# Mutating a nanobody against a bacterial uroporphyrinogen decarboxylase domain protein

The starting design was a 120-residue nanobody (VHH) set against a mostly helical surface of a bacterial uroporphyrinogen decarboxylase (URO-D) domain-containing protein. All structures and binding outcomes described here were computed, not measured.

Target sequence: MASELAVKGITDRPVLAGCIGPFSLAGRLFGISEIMLELLSAPETIHRLLEKCTDFLLTYIDAFKKKSVHGIIMAEPAAGMLSPQMCQEFSSTYIKTITDNVQDADFFIILHNCGNTNPLLACIQEAGATGIHLGNKCDIVAALNFLDKDRLVLGNLDPAGLFLMGSGEDVMQATTELLEKTSPYQNFIISSGCDIPPGTPQDNLKAFFTAVSEYNKAAHP

Starting nanobody: QVQLQESGGGLVQPGGSLRLSCAASGSIKRILFSGWYRQAPGKQREQVATILDDGRTAYADSVKGRFTISRDNAKNTVYLQMNSLKPEDTAVYYCNALVETRDGDEEASWGQGTQVTVSS

Here is the predicted structure of the unmutated complex.
């Protein structure tokens, strides 16, 4: 209901809903510490759980797609605990089942992984999401060089150190610097690296949008 | 922000022992989970040992009986005692941890790795 009302009222930008990824859902159901132990001792049990989680998420995401939401931001925070091989086996493979089934010209997934995901970029890309949203610990330019040019790459200004704790001038400078560093890339969208903390000054959010607007005017008169 | 630093690697003869340490720093309330992994040249990174906050552990079959994972919560440090080392144990060893921060958030982190070489 609320997402349908937002889609009807917002005509100038995409409307996205949110969910967690299948490994993170499995971790919430099984126990995040317990799932890590079970991955070593009885991985087939976790695969059976992941199949059920994936089936649920397909139904859940399809319901938003039928509401004409433009896409999903999928957060897979528990995958940050995985080695690259485990990330492929227990996360990206299942996300790919979802992305292969739901994505089309009008509906896309942005896969969000917080933290230092540099060693996981290959398996994150193999998940098949149209967008890849990276945290502030990631080297965004290196990620842009590594990832396929047909993927959207989003990020990665510091949500706490910059947006919460910085000044408006700090935000404007960091935003402009990141835009300048990423200017050779056609597939970049500037964003914070993770959720903006509660209590972030509104002037800092305004400074971010002002810096983006001014940069776009200067770059594309 | 939580950082992990491995130490204790080095060169050792077959049959020898090493003790690896993984020290966590930052705003840490407690370590919920930690594990040791290893990656030999040309091979995939594999899980070696896991320890939970309640003391439960698990080990890869290749190291059972030779390796022991333990933790010191007062020091926010996780250890891997490696005994009866074999040349096939040669690898870069990495730790990871899921940490509850003092803000009540959960943060996953990996260390940078420490080299273990078992050679005569």
């Amino acid at each position: 209901m609320a997402s349908e009302l937002a889609v009807k009222g917002i005509t100038d930008r995409p409307v996205l809903a949110g969910c967690i990824g299948p490994f993170s859902l499995a971790g919430r159901l099984f126990g995040i510490s317990e799932i890590m132990l079970e991955l070593l001792s009885a991985p087939e049990t976790i695969h059976r759980l992941l199949e059920k989680c994936t089936d649920f998420l397909l139904t859940y995401i399809d319901a938003f797609k039928k509401k004409s939401v433009h896409g999903i931001i999928m957060a897979e925070p528990a995958a940050g605990m995985l080695s690259p091989q485990m990330c492929q086996e227990f996360s990206s493979t299942y996300i790919k089942t979802i992305t292969d089934n739901v994505q089309d010209a009008d509906f896309f997934i942005i896969l969000h992984n917080c933290g230092n995901t540099n060693p996981l970029l290959a398996c994150i890309q193999e998940a098949g999401a149209t967008g890849i949203h990276l945290g502030n610990k990631c080297d965004i330019v290196a990620a842009l060089n590594f990832l396929d040019k047909d993927r959207l790459v989003l990020g990665n200004l510091d949500p706490a150190g910059l947006f919460l704790m910085g000044s408006g001038e700090d935000v404007m400078q960091a935003t402009t610097e990141l835009l300048e560093k990423t200017s050779p890339y056609q597939n970049f969208i500037i964003s914070s690296g993770c959720d903006i903390p509660p209590g972030t000054p509104q002037d800092n959010l305004k400074a971010f949008f002002t810096a983006v607007s001014e940069y776009n005017k200067a770059a594309h008169p | 922000q939580v950082q992990l630093q491995e130490s204790g690697g080095g060169l050792v003869q077959p049959g020898g022992s090493l003790r690896l340490s993984c020290a966590a720093s930052g705003s840490i309330k407690r370590i919920l989970f930690s594990g040791w992994y290893r990656q030999a040249p040309g091979k995939q990174r594999e899980q070696v040992a896991t320890i939970l906050d309640d003391g439960r552990t698990a080990y890869a079959d290749s190291v059972k009986g030779r390796f022991t994972i333990s933790r010191d919560n007062a020091k926010n440090t996780v250890y891997l005692q490696m005994n009866s080392l074999k040349p096939e144990d040669t690898a870069v060893y990495y730790c990871n941890a899921l940490v509850e921060t003092r803000d009540g958030d959960e943060e996953a982190s990996w260390g940078q790795g420490t080299q273990v070489t078992v050679s005569s």

Numbering runs sequentially along each chain and follows no antibody scheme. Binder F33 (CDR1) lay against target M36 and M81. In CDR2, T50, L52 and A58 met target L37, and R56 formed a salt bridge with target E34. CDR3 residues L98 and A108 also packed on target M81, whose backbone was hydrogen-bonded to binder N96. Framework W110 bonded to the backbone of target G80.

Each variant was compared with the parent sequence, the best design up to that point.

## 1. D53E + A108Y

D53E + A108Y came out ahead in the prediction and became the parent sequence. CDR2 position 53 had no steady target contact with either acid. In CDR3, alanine had reached only target M81, whereas tyrosine also covered G80. A ring can lie close against a glycine, which may explain the gain, although neither mutation was tested alone.

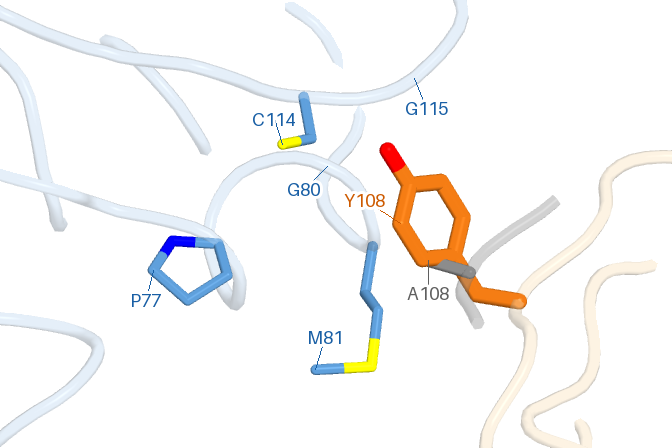
A108Y near target P77, G80, M81, C114 and G115, with the old side chain gray, the new one orange and target residues blue. Dashes in these pictures mark polar contacts in a single prediction; some don't hold up in repeat predictions, and the text doesn't count them.

## 2. L32D + N96Y

This variant, L32D + N96Y, was inferior by the score. CDR1 position 32 grazed target S33 before and after. Tyrosine at 96 gave up the hydrogen bond to the target M81 backbone and only brushed M36. Binder Y37 and Y108 bonded to that backbone instead, but R45, Q47 and T50 lost contacts, suggesting that the bulky ring shifted the interface.

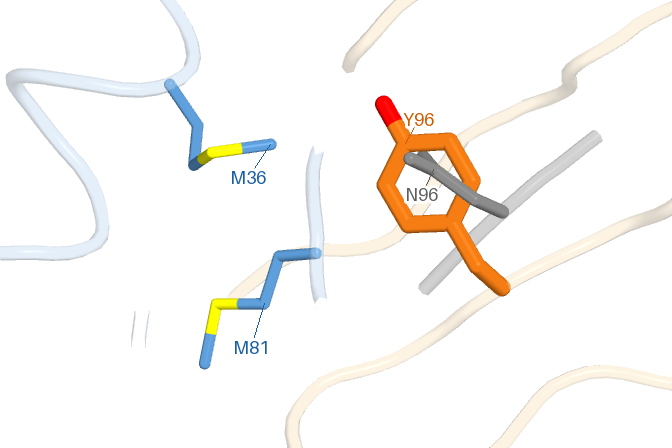
N96Y with target M36 and M81.

## 3. A58V + Y108N

A58V + Y108N was computed to be strongly unfavorable. Binder A58 had packed against target L37 and L40, and Y108 against G80 and M81, but the variant had no reliable pose. Crowding by the branched valine, loss of the ring, or both could have been responsible.

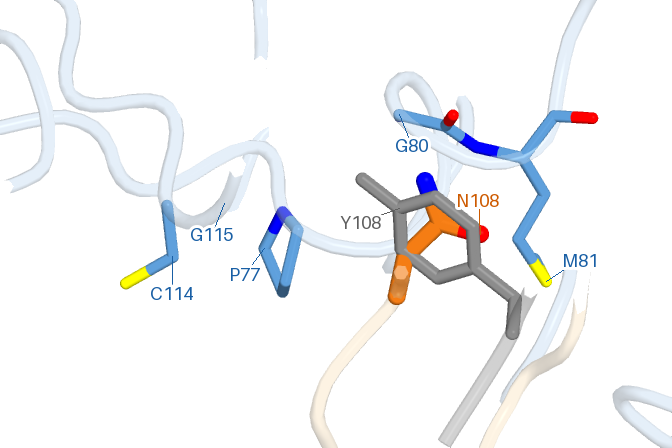
Y108N with target P77, G80, M81, C114 and G115.

## 4. N96Q + Y108E

The prediction placed N96Q + Y108E about level with the parent sequence, which was retained. Glutamine preserved the amide hydrogen bond to the target M81 backbone, and glutamate still packed on M81 but no longer on G80. Framework Q44 gained target P84 as R45 left target S83. A ring at 108 was therefore dispensable in this pairing.

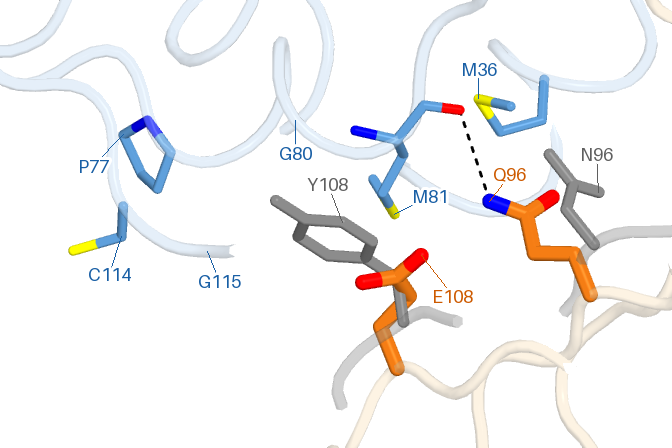
Y108E and N96Q with target M36, P77, G80, M81, C114 and G115.

## 5. L52Y + A58V

With L52Y + A58V, the design came out far behind in the prediction. These CDR2 residues had both rested on target L37, with L52 also meeting S33 and A58 meeting L40. After both were enlarged, no binding arrangement could be modelled with confidence. A58V was common to this variant and variant 3, which pointed to limited room at 58.

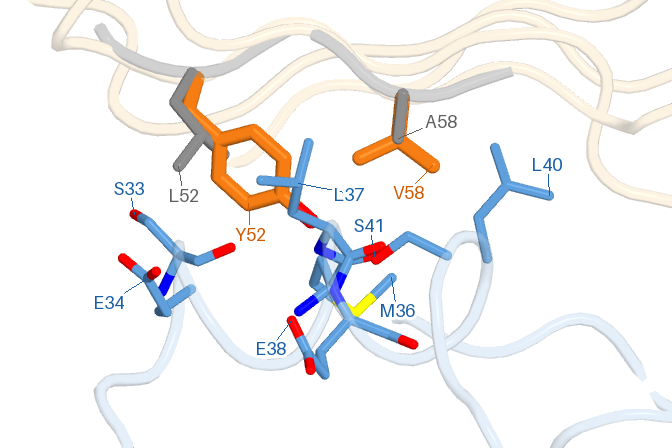
L52Y and A58V, laid onto the earlier design's pose, with target S33, E34, M36, L37, E38, L40 and S41.

## 6. L52S

L52S was computed to be roughly neutral and was not adopted. Serine kept the contact with target L37 but not with S33. Binder L32 gained a backbone hydrogen bond to target S33, while Q47 lost one to the target M36 backbone. Leucine's hydrophobic bulk appeared to be optional here.

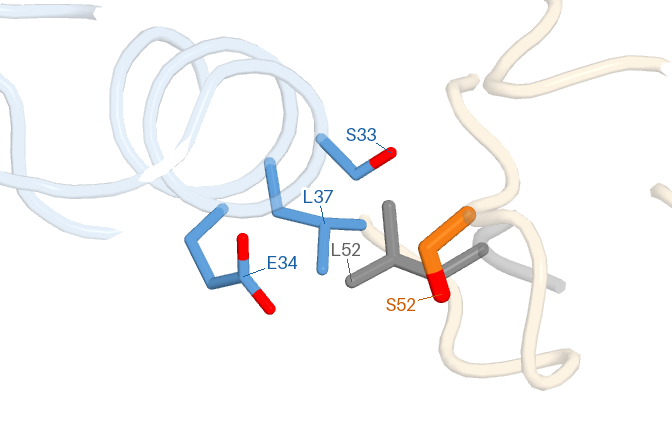
L52S with target S33, E34 and L37.

## 7. L52E + T57S

By the score, L52E + T57S was inferior to the parent sequence. Glutamate still packed against target S33 and L37 but brought a negative charge close to target E34. Position 57, also in CDR2, only skimmed target L37 with either residue. Binder Y37 gained a hydrogen bond, while R45, Q47 and T50 lost contacts. Since serine had been tolerated at 52, charge repulsion was a plausible cause.

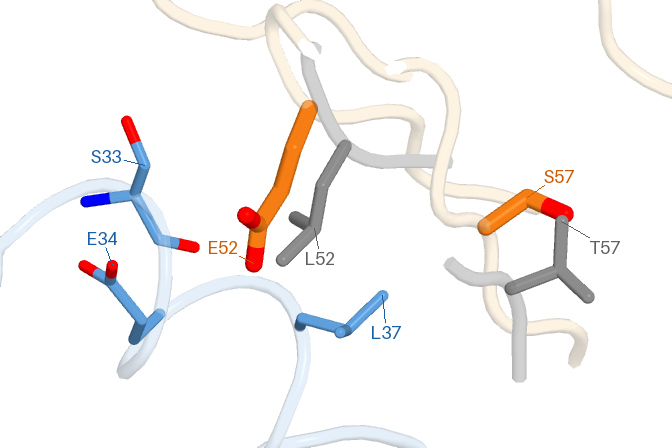
L52E and T57S with target S33, E34 and L37.

## 8. L32S

L32S left the score essentially unchanged, and the parent sequence stood. Leucine and serine each made only glancing contact with target S33, so this CDR1 side chain probably contributed little.

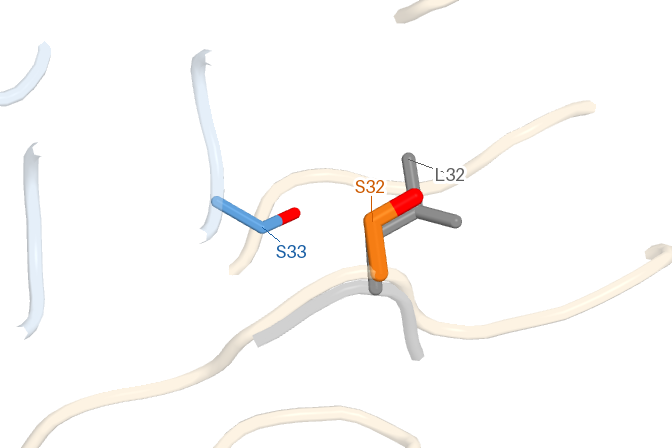
L32S with target S33.

## 9. A58I

The single mutation A58I was computed to be highly unfavorable. Alanine's packing against target L37 and L40 gave way to an uncertain pose, as in both variants containing A58V. The two target leucines probably left room for a methyl group but not for a branched side chain, however hydrophobic.

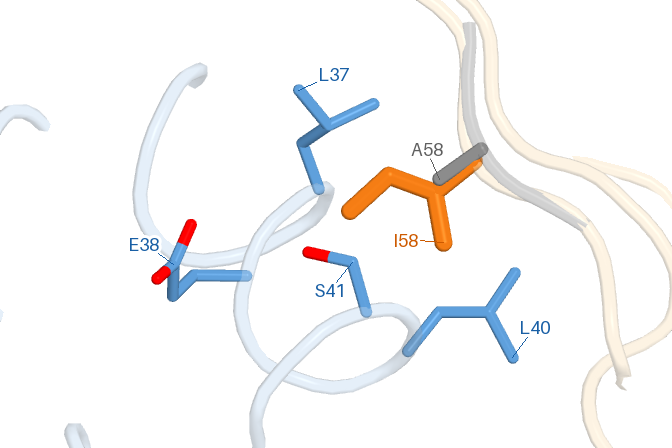
A58I, laid onto the earlier design's pose, with target L37, E38, L40 and S41.

## 10. Y108H

Y108H came out about even in the prediction and was not carried forward. Histidine covered target G80 and M81 as tyrosine had, so a smaller polar ring seemed able to serve the same purpose.

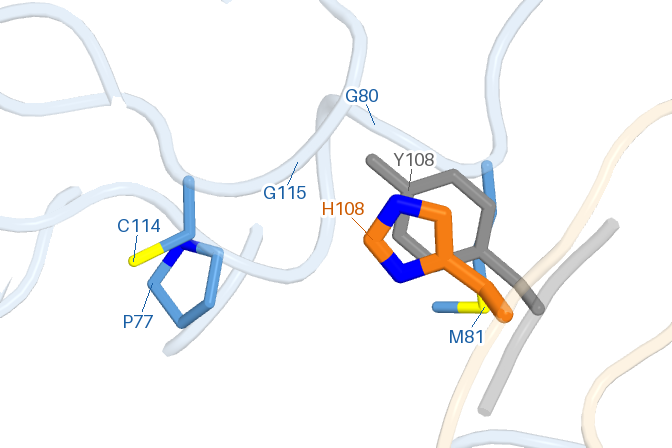
Y108H with target P77, G80, M81, C114 and G115.

## 11. Y108F

Y108F was superior by the score and became the parent sequence. Phenylalanine packed on the same target residues, G80 and M81, and binder N96 lost its hydrogen bond to the M81 backbone. These contacts did not explain the gain, though a wholly nonpolar ring may be easier to bury against methionine.

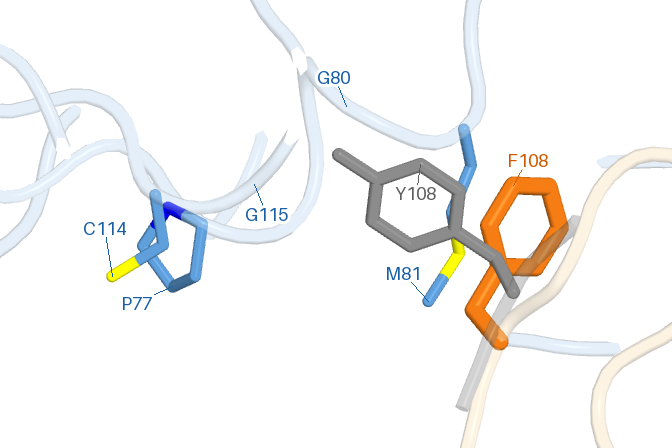
Y108F with target P77, G80, M81, C114 and G115.

## 12. T50Y + N96I

T50Y + N96I was computed to be favorable and was adopted as the parent sequence. Threonine had met target M36 and L37, and tyrosine extended this to L40. Isoleucine packed against target M81, which asparagine by then scarcely reached. Both mutations plausibly buried more hydrophobic surface, but their shares could not be separated.

Framework Y37 gained a hydrogen bond to the target M81 backbone and packing on S83. Binder Q47 moved its hydrogen bond from the target M36 backbone to S83, and F33 lost contact with target M81.

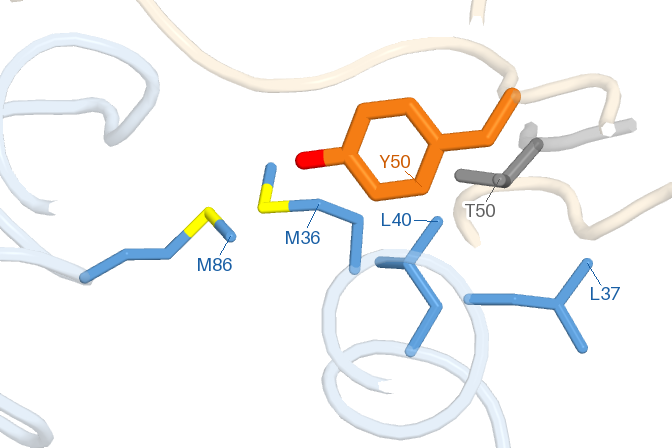
T50Y with target M36, L37, L40 and M86.

## 13. I96L + L98P

The CDR3 pair I96L + L98P came out behind in the prediction. Both positions stayed on target M81, but proline no longer reached target I32. Binder W110 lost its hydrogen bond to the target G80 backbone, and other contacts rearranged. Proline is shorter than leucine, lacks a backbone NH and may have distorted the loop, although I96L could also have contributed.

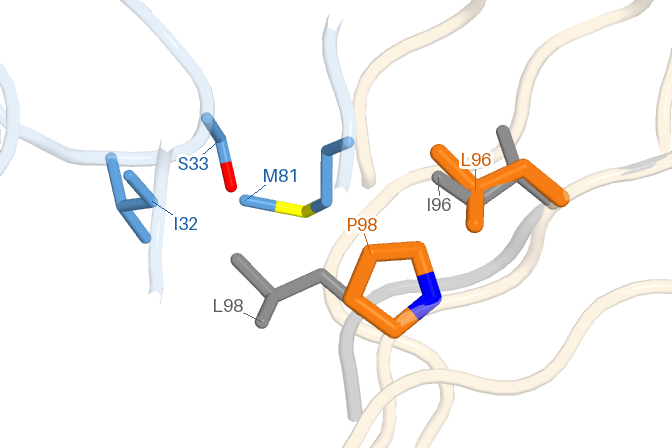
L98P and I96L with target I32, S33 and M81.

## 14. F33E + Y59F

F33E + Y59F was far inferior by the score. Phenylalanine at 33 had packed against target S33 and M36, whereas glutamate hydrogen-bonded to S33 and left M36. CDR2 position 59 stayed in marginal contact with target L40. Binder Y50 shifted from target L40 to M81, Q47 lost its bond to target S83, and E107 gained a salt bridge to target K137. Replacing a ring with a charge beside methionine was the likelier cause, one the new polar contacts apparently could not offset.

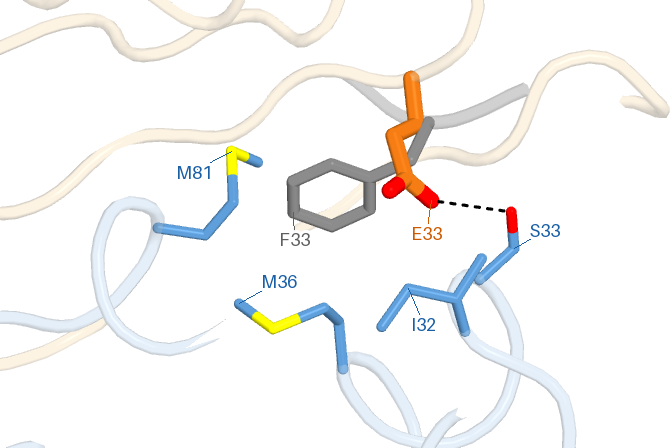
F33E with target I32, S33, M36 and M81.

## 15. Y50T + F108P

Y50T + F108P was computed to be unfavorable. Restoring threonine at 50 kept target M36 and L37 but gave up L40, and binder Q47 lost its hydrogen bond to target S83. Proline at 108 still touched target G80 and M81, with less surface to offer. The loss of either ring could have accounted for the result.

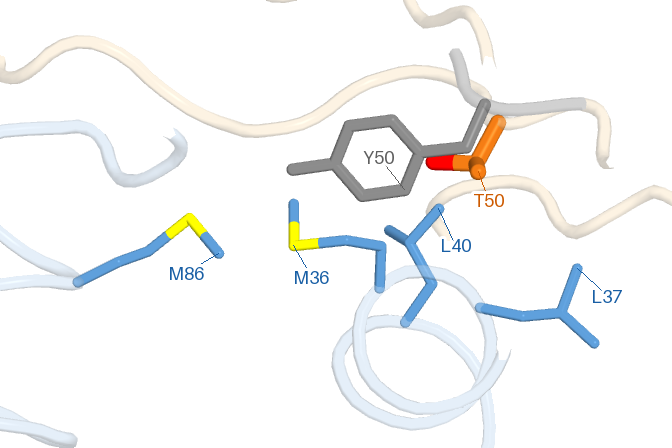
Y50T with target M36, L37, L40 and M86.

## 16. Y50N

Y50N came out behind the parent sequence in the prediction. Asparagine traded tyrosine's packing on target M36, L37 and L40 for a hydrogen bond to the M36 backbone, and binder Q47 again lost its bond to target S83. This single mutation suggested that covering the hydrophobic patch was worth more than a polar bond to it.

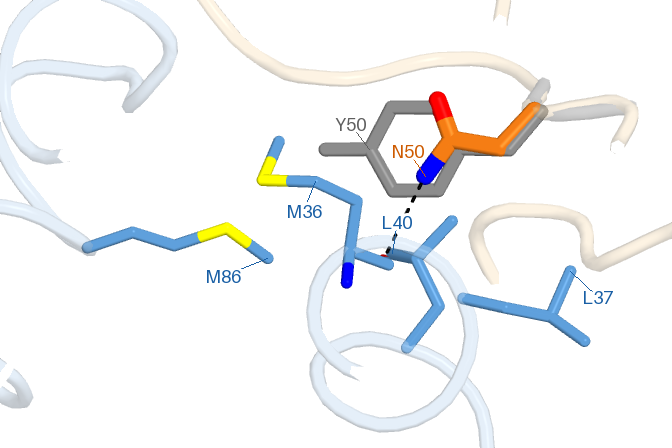
Y50N with target M36, L37, L40 and M86.

## The final design and the target's preferences

Variant 12 was the best design overall, differing from the start by T50Y + D53E + N96I + A108F. It came out far ahead of the starting nanobody in the prediction, with a confidently modelled interface.

Final nanobody: QVQLQESGGGLVQPGGSLRLSCAASGSIKRILFSGWYRQAPGKQREQVAYILEDGRTAYADSVKGRFTISRDNAKNTVYLQMNSLKPEDTAVYYCIALVETRDGDEEFSWGQGTQVTVSS

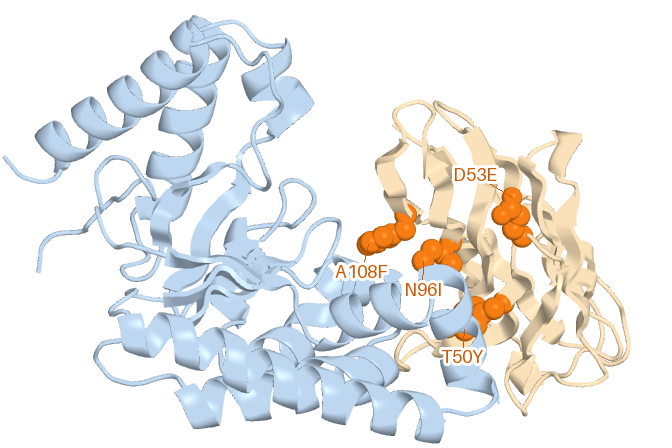
The whole final complex, with the target pale blue, the binder pale orange and side chains that differ from the start as orange spheres.

The predictions favored nonpolar cover over two target patches. On M36, L37 and L40, they favored tyrosine at binder position 50 and the small alanine at 58, with F33 retained against M36. Around target G80 and M81, they favored phenylalanine at 108, with I96 and L98 alongside, though those two were never varied singly. Framework Y37, Q47 and W110 supplied hydrogen bonds to target M81, S83 and G80, respectively. Binder positions 32 and 52 tolerated serine, and 53 made no steady contact.

The predictions argued most clearly against branched side chains at 58, and also against asparagine in place of Y50. Evidence from paired mutations further disfavored an acid at 33, an acid at 52 beside target E34, tyrosine at 96 and proline at 98.